# A nanobody against a luciferase domain-containing protein

The target was a luciferase domain-containing protein from the Terrabacteria group, possibly one domain of a longer chain. The site was a mostly helical surface that mixed charged and hydrophobic side chains.

Target sequence: MNDTLLEHIEREVLGWQGVTTGDTGRGGLQFSYGRVELGHLHGSSFADLPFPKKVRDELIGQGLASVHPPLPDSGWVRRKMDGPEDAQAVIELFRMNYDRAKARAERRAALEKE

Starting nanobody: QWQLVESGGGLVQAGGSLRLSCTASGFTFSDYSLGWYRQTAGNEREWVAFINTRGTTFYADSVKGRFTISRDNAKNTVYLQMNSLKPEDTAVYYCAALRFLRSGYPLILRTYWGQGTPVTVSS

Computed backbone of the complex, before any changes:
């Protein structure tokens, strides 16, 4: 039995160590590492993810994500989820934020042990 | 030079079966996700079936239970077994290989497409 694209994304991202989920309050699914939001899904339609502004600009310039309409000048991007290539792209975008959040947490822990 | 070569298309009666094959060269096959897409005249290409690098499979609702995608990394080949074919499955079927590359900052999508193999399902 094959998964829906949404269920696949959820299972992949939630399987990463330390990732938790929450409700965005508008029927969306949010993924977090500690207190850091990695991004959120709007049903099966699209994903919104926060990045540093330079990274956001590069992602949009490469066609890997689009402007986030509610905050068009921010570091947020949007990616539609119409097919399996979109699902893979969304997982990679979540991974980018996860790696950044985890690396930051590891550096903080190392500094606190001195 | 990379290649994707589809084969196995043709004419078949409704209820019949076909097996499509797509053999790859010129890139590391096991690093790519593979998909089958189809296109009818006047319409955009639509995904049919997809298999990632870990072997997880996905199907469009219209083909679930009838089509099976599989890959053989030793033969650089992806297959689409099409059973219980219907006239609405008539299309040109395309093989695709996709990979996200993190060596390009921040992320690069590389996609290769085959030239397509026509499938006709008669009533």
């Amino acid at each position: 039995m094959n998964d829906t694209l949404l269920e696949h994304i959820e299972r992949e991202v939630l399987g990463w160590q330390g990732v938790t989920t929450g409700d965005t309050g508008r029927g969306g699914l949010q993924f977090s590492y500690g207190r850091v939001e990695l991004g959120h899904l709007h049903g099966s339609s699209f994903a919104d993810l926060p990045f540093p502004k330079k990274v956001r600009d590069e992602l949009i310039g490469q066609g890997l994500a689009s402007v986030h309409p509610p905050l068009p000048d921010s570091g947020w991007v949007r990616r539609k989820m119409d097919g399996p290539e979109d699902a893979q792209a969304v997982i990679e975008l979540f991974r980018m934020n996860y790696d950044r959040a985890k690396a930051r947490a590891e550096r903080r822990a190392a500094l606190e042990k001195e | 030079q990379w290649q994707l070569v589809e084969s196995g298309g043709g004419l078949v009666q409704a209820g019949g079966s076909l097996r499509l094959s797509c053999t790859a060269s010129g890139f590391t096959f096991s690093d790519y996700s593979l998909g089958w897409y189809r296109q009818t005249a006047g319409n955009e290409r639509e995904w049919v079936a997809f298999i990632n690098t870990r072997g997880t499979t996905f199907y469009a609702d219209s083909v679930k239970g009838r089509f099976t995608i599989s890959r053989d990394n030793a033969k650089n080949t992806v297959y689409l077994q099409m059973n219980s074919l219907k006239p609405e499955d008539t299309a040109v079927y395309y093989c695709a290989a996709l990979r996200f590359l993190r060596s390009g900052y921040p992320l690069i999508l590389r996609t290769y497409w085959g030239q397509g193999t026509p499938v006709t399902v008669s009533s």

All structures and binding outcomes described here came from computational prediction, not measurement. Residues are numbered sequentially along each chain, not by an antibody scheme. Each mutant was made from, and compared with, the best design so far, called the incumbent.

## CDR2 and its partner loop, CDR3

Mutating the binder from R to N at position 54 made the modelled interaction weaker. In CDR2, R54 had formed a salt bridge with target E12, whereas neutral asparagine offered it a hydrogen bond. The lost charge pairing may have mattered in this design.

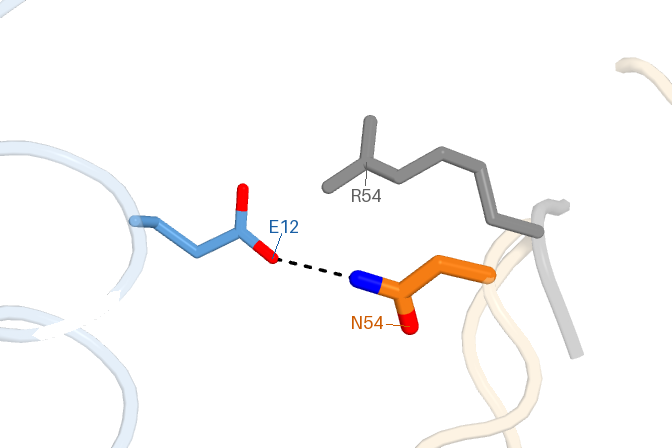
R to N at position 54 is shown beside target E12, with the old side chain gray, the new one orange and the target blue. These views use one predicted model apiece and draw its polar contacts as dashes; only those that persist from model to model count as bonds in the text.

The next mutant combined F to N at position 58 with R to H at position 102, and ranked far worse. F58 in CDR2 had rested against target L5 and H8, while R102 in CDR3 had paired with target E92, close to the like-charged target R95. The mutant could not be placed reliably, and neither mutation could be blamed alone.

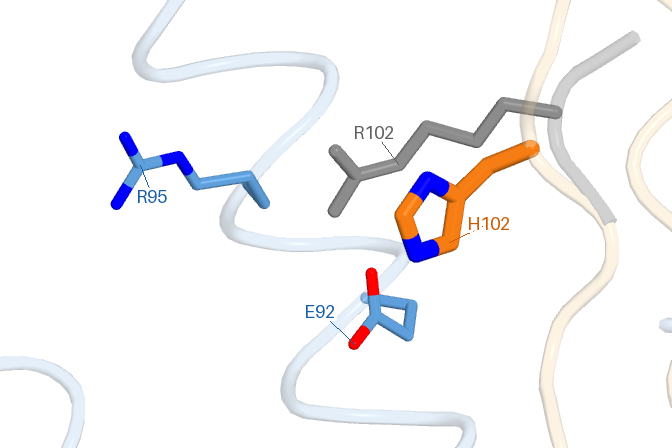
R to H at position 102 is shown with target E92 and R95.

R to K at position 54, together with L to E at position 107, was predicted to be severely damaging. No dependable binding geometry emerged. Lysine preserved the charge that had faced target E12, but glutamate replaced a CDR3 leucine lying against target L64 and E92. Repulsion between the acids was a plausible cause, though the pair did not isolate it.

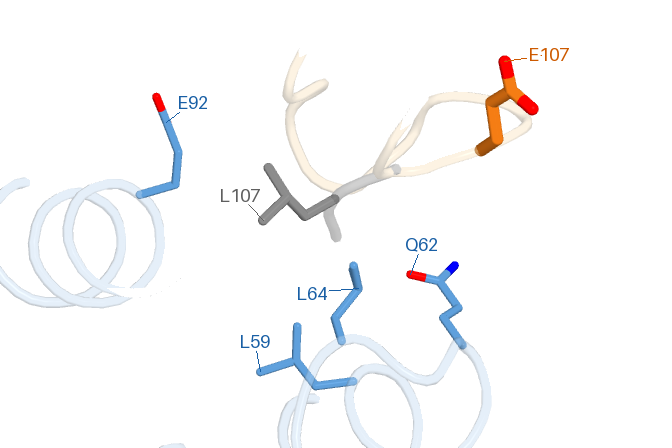
L to E at position 107 is overlaid on the earlier design's pose, with target L59, Q62, L64 and E92.

With F to M at position 50, the modelled interaction became much weaker. This CDR2 ring had covered target P84 and Q88, and the mutant's placement was uncertain. Methionine is also hydrophobic, but its flexible chain probably could not replace a flat, rigid face.

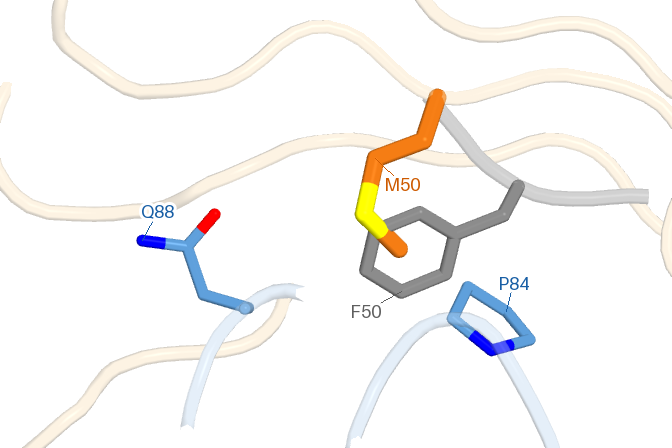
F to M at position 50 appears with target P84 and Q88.

## CDR3 along the target's helices

P to V at position 106 ranked better, and this mutant became the incumbent. Proline had contacted target E58, L59 and Q62, whereas valine only grazed target M96. Elsewhere, binder L98 gained contact with target E85, binder R102 with target M96, and binder Y105 with target F51. Removing proline's backbone constraint may have let the surrounding loop settle more favorably.

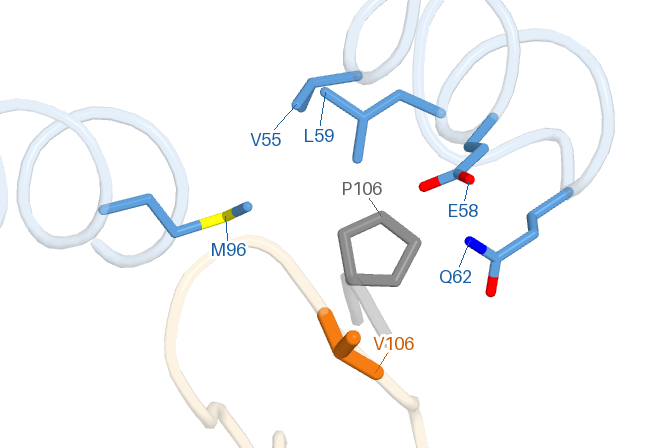
P to V at position 106 is drawn with target V55, E58, L59, Q62 and M96.

A large predicted loss followed F to M at position 100. The phenylalanine had lain across target Q88, A89 and E92, and without it the complex was no longer modelled with confidence. A broad ring likely suited the space over the small alanine better than a narrow chain did.

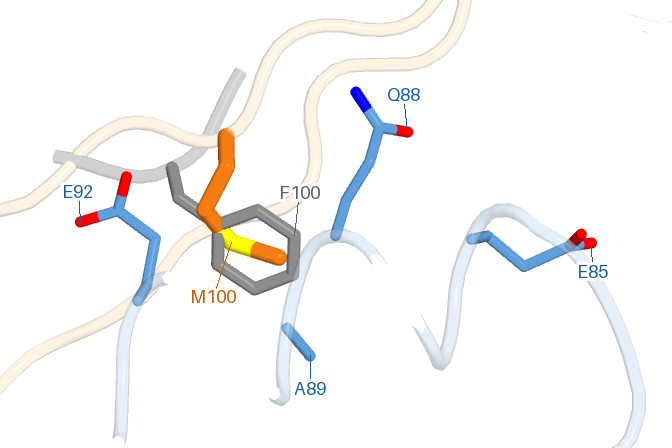
F to M at position 100 appears with target E85, Q88, A89 and E92.

## CDR2 at the target's N-terminus

F to Q at position 58 and Y to S at position 59 together ranked far worse. F58 had contacted target L5, H8 and P84; glutamine instead met target D3 and H8 and made a backbone hydrogen bond with target N2. Serine also made one with N2, which Y59 had only brushed. Other hydrogen bonds appeared, but binder L98 lost target E85. The polar gains apparently did not repay the lost packing, although the two mutations were not separated.

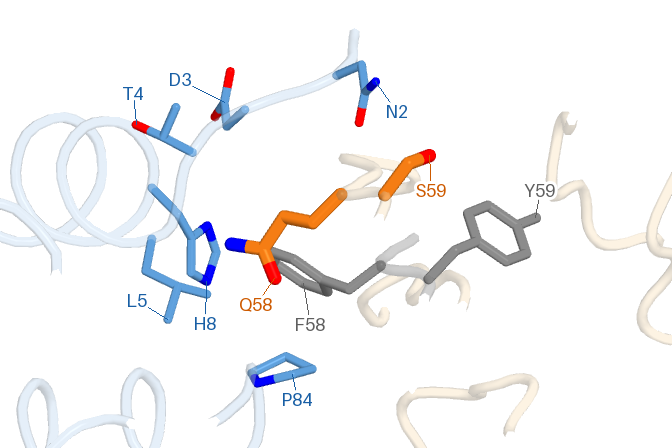
F to Q at position 58 and Y to S at position 59 are shown with target N2, D3, L5, H8 and P84.

On its own, F to H at position 58 made the modelled interaction far weaker. Histidine retained a ring, yet gave no reliable arrangement of the complex. The patch formed by target L5, H8 and P84 seemed to prefer a larger, less polar one.

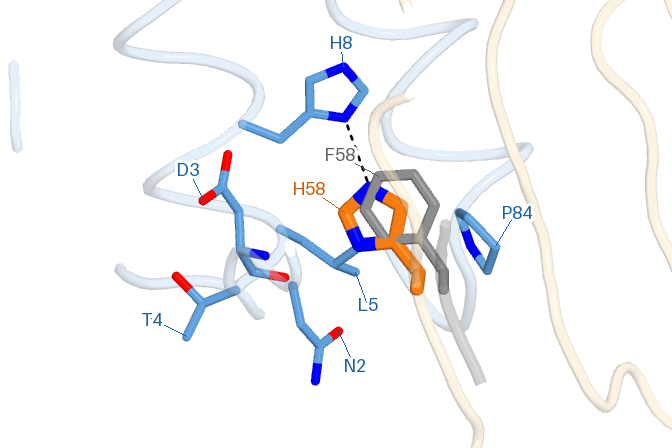
F to H at position 58 is drawn near target T4, L5, H8 and P84.

## The CDR3 contact surface and the interface rim

T to I at position 56, paired with Y to T at position 105, was predicted to be advantageous, and both mutations were carried forward. Position 56 in CDR2 remained marginal, just reaching target H8. Y105 had contacted target F51, P52, V55, M96 and R100, hydrogen-bonding to the last, while threonine kept only V55.

Meanwhile, binder W47 in the framework gained target L5, binder F58 traded target P84 for T4, and binder Y59 gained a backbone hydrogen bond with target N2. The nanobody may have seated itself differently, but the local contacts did not explain the gain, and neither mutation earned sole credit.

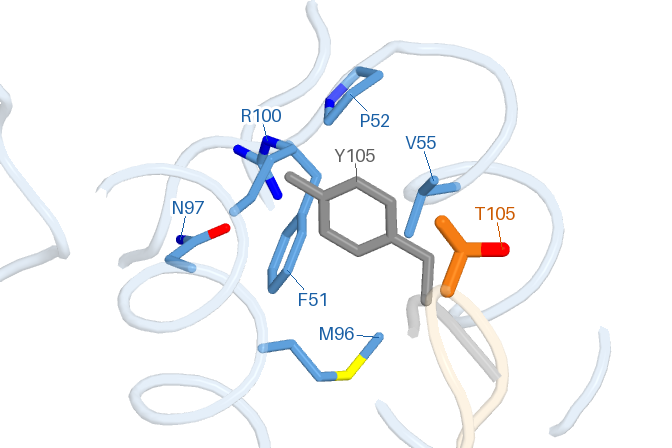
Y to T at position 105 appears with target F51, P52, V55, M96 and R100.

The mutant carrying R to V at position 102 ranked far worse. In the incumbent, arginine formed salt bridges with target E92 and D99 and lay against target R95 and M96. Valine lacked both the reach and the charge, which probably explained why no trustworthy pose remained.

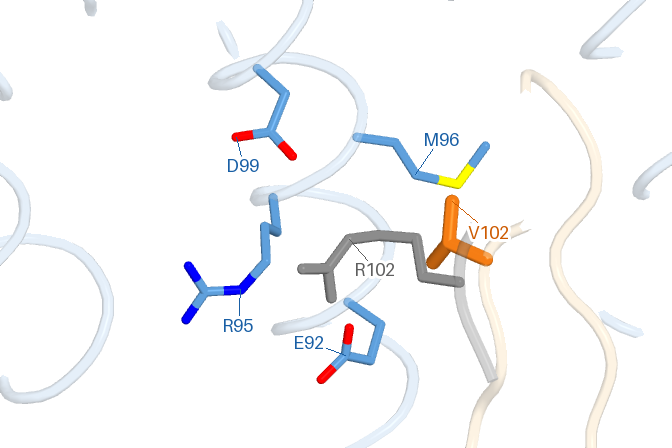
R to V at position 102 is shown among target E92, R95, M96 and D99.

L to Y at position 98 greatly weakened the modelled interaction. Leucine had made only light contact with target E85, while tyrosine pressed against both E85 and Q88. The added contact did not account for the loss, though the bulkier side chain may have fitted poorly.

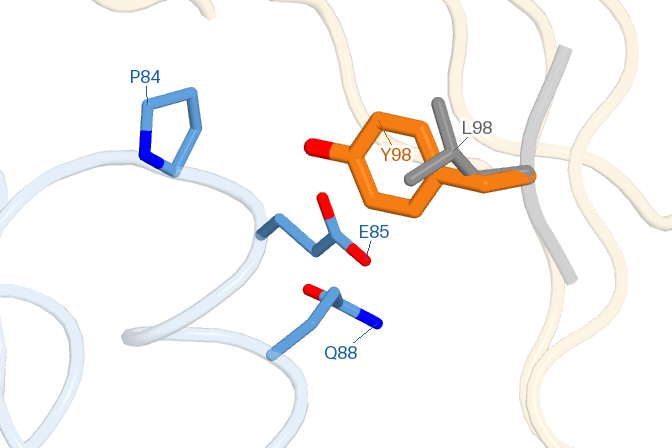
L to Y at position 98 is drawn with target P84, E85 and Q88.

L to D at position 107 was predicted to be highly damaging. Leucine had nestled among target L64, E92, L93 and M96, and the mutant had no well-defined placement. A carboxylate was probably costly to bury in this largely hydrophobic patch beside an acid, consistent with the earlier glutamate-containing mutant.

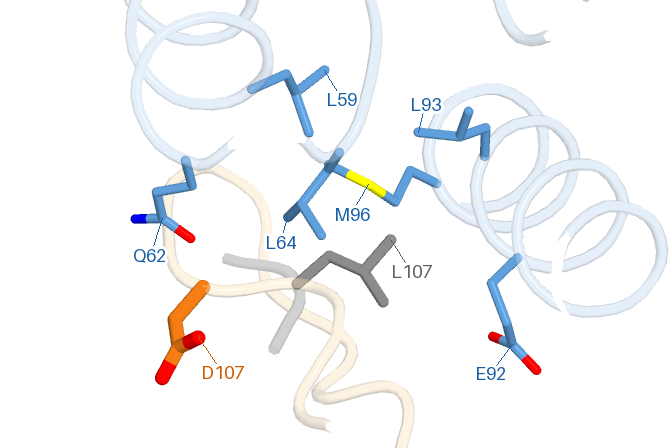
L to D at position 107 appears among target L59, L64, E92, L93 and M96.

With T to K at position 111, the modelled interaction got stronger, giving a new incumbent. Threonine had made no persistent target contact. Lysine lay along target E85 and formed a salt bridge with it, suggesting that length and positive charge suited this CDR3 position.

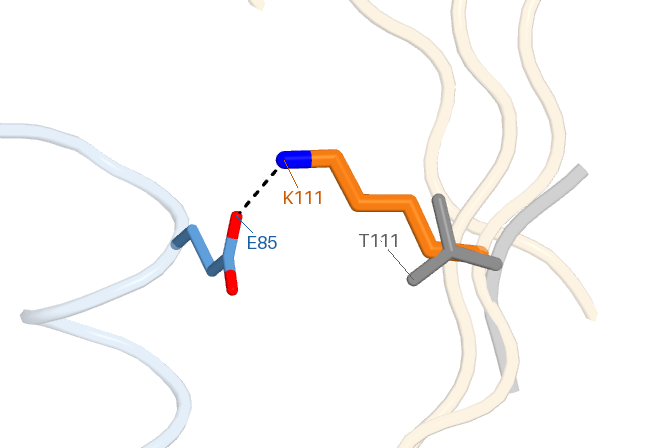
T to K at position 111 is shown beside target E85.

## The N-terminal helix and the salt bridges

Combining F to L at position 58 with K to R at position 111 ranked far worse. F58 had covered target T4, L5 and H8, whereas leucine met D3, H8 and P84. Arginine kept the salt bridge to target E85 but not lysine's packing. Despite some new CDR2 contacts, binder W47 lost target L5, and binder R102 lost its bridge to target E92. Either mutation could have contributed.

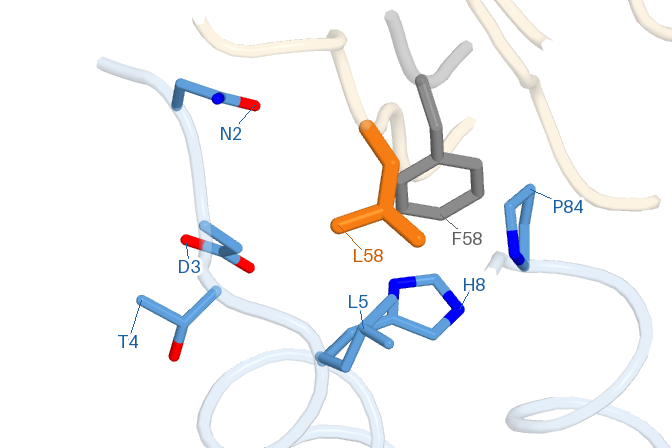
F to L at position 58 is drawn with target D3, T4, L5, H8 and P84.

R to S at position 54 was predicted to be tolerated, ranking about level, so the incumbent kept its arginine. Serine gave up the salt bridge to target E12 and made no lasting contact of its own. That bridge therefore seemed dispensable here. The contacts did not explain why asparagine had fared worse, though it had been tried in a different background.

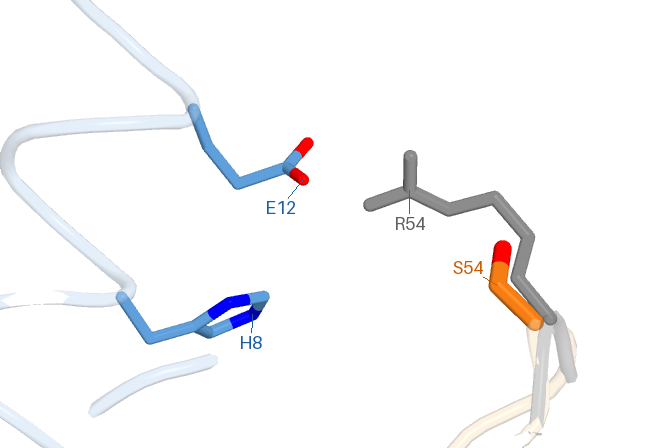
R to S at position 54 appears with target H8 and E12.

After F to T at position 58, the modelled interaction was much weaker. Threonine only skimmed target D3, T4, L5 and H8. Binder N52 gained hydrogen bonds to target H8 and E12, but binder W47, Y59 and R102 lost their polar links to target D82, N2 and E92, respectively. As the other replacements had suggested, a large nonpolar ring here probably helped seat the whole nanobody.

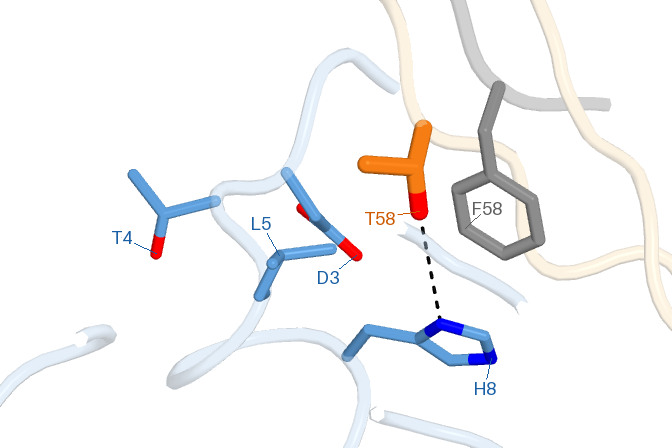
F to T at position 58 is shown with target D3, T4, L5 and H8.

## The whole interface

The best design ranked far better than the start. It carried T to I at position 56, Y to T at position 105, P to V at position 106 and T to K at position 111.

Final nanobody: QWQLVESGGGLVQAGGSLRLSCTASGFTFSDYSLGWYRQTAGNEREWVAFINTRGITFYADSVKGRFTISRDNAKNTVYLQMNSLKPEDTAVYYCAALRFLRSGTVLILRKYWGQGTPVTVSS

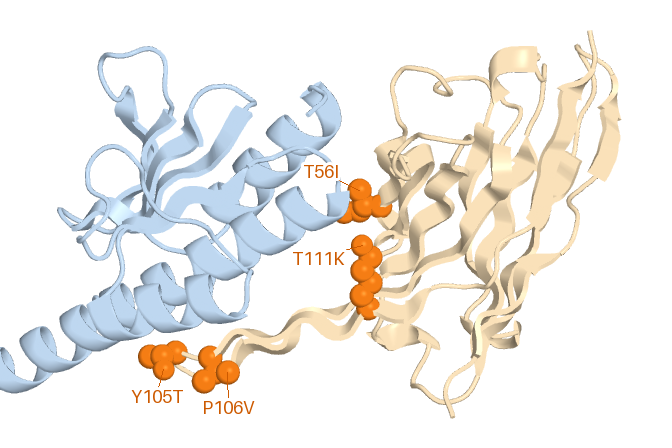
The final complex is shown with the target pale blue, the binder pale orange and the side chains that differ from the start as orange spheres.

The predictions favored phenylalanine at binder positions 50, 58 and 100, facing target P84, the N-terminal helix and the surface around A89, respectively. They also favored leucine at 107 in the hydrophobic patch, arginine at 102 between target E92 and D99, and lysine at 111 beside target E85. Valine was preferred to proline at 106, while isoleucine at 56 and threonine at 105 were supported only as a pair. Charge at 54 appeared less important.

The changes to avoid, on these predictions, were replacing any of the three phenylalanines with smaller, more flexible or more polar side chains, putting an acid at 107, using a short neutral residue at 102, and enlarging 98 to tyrosine.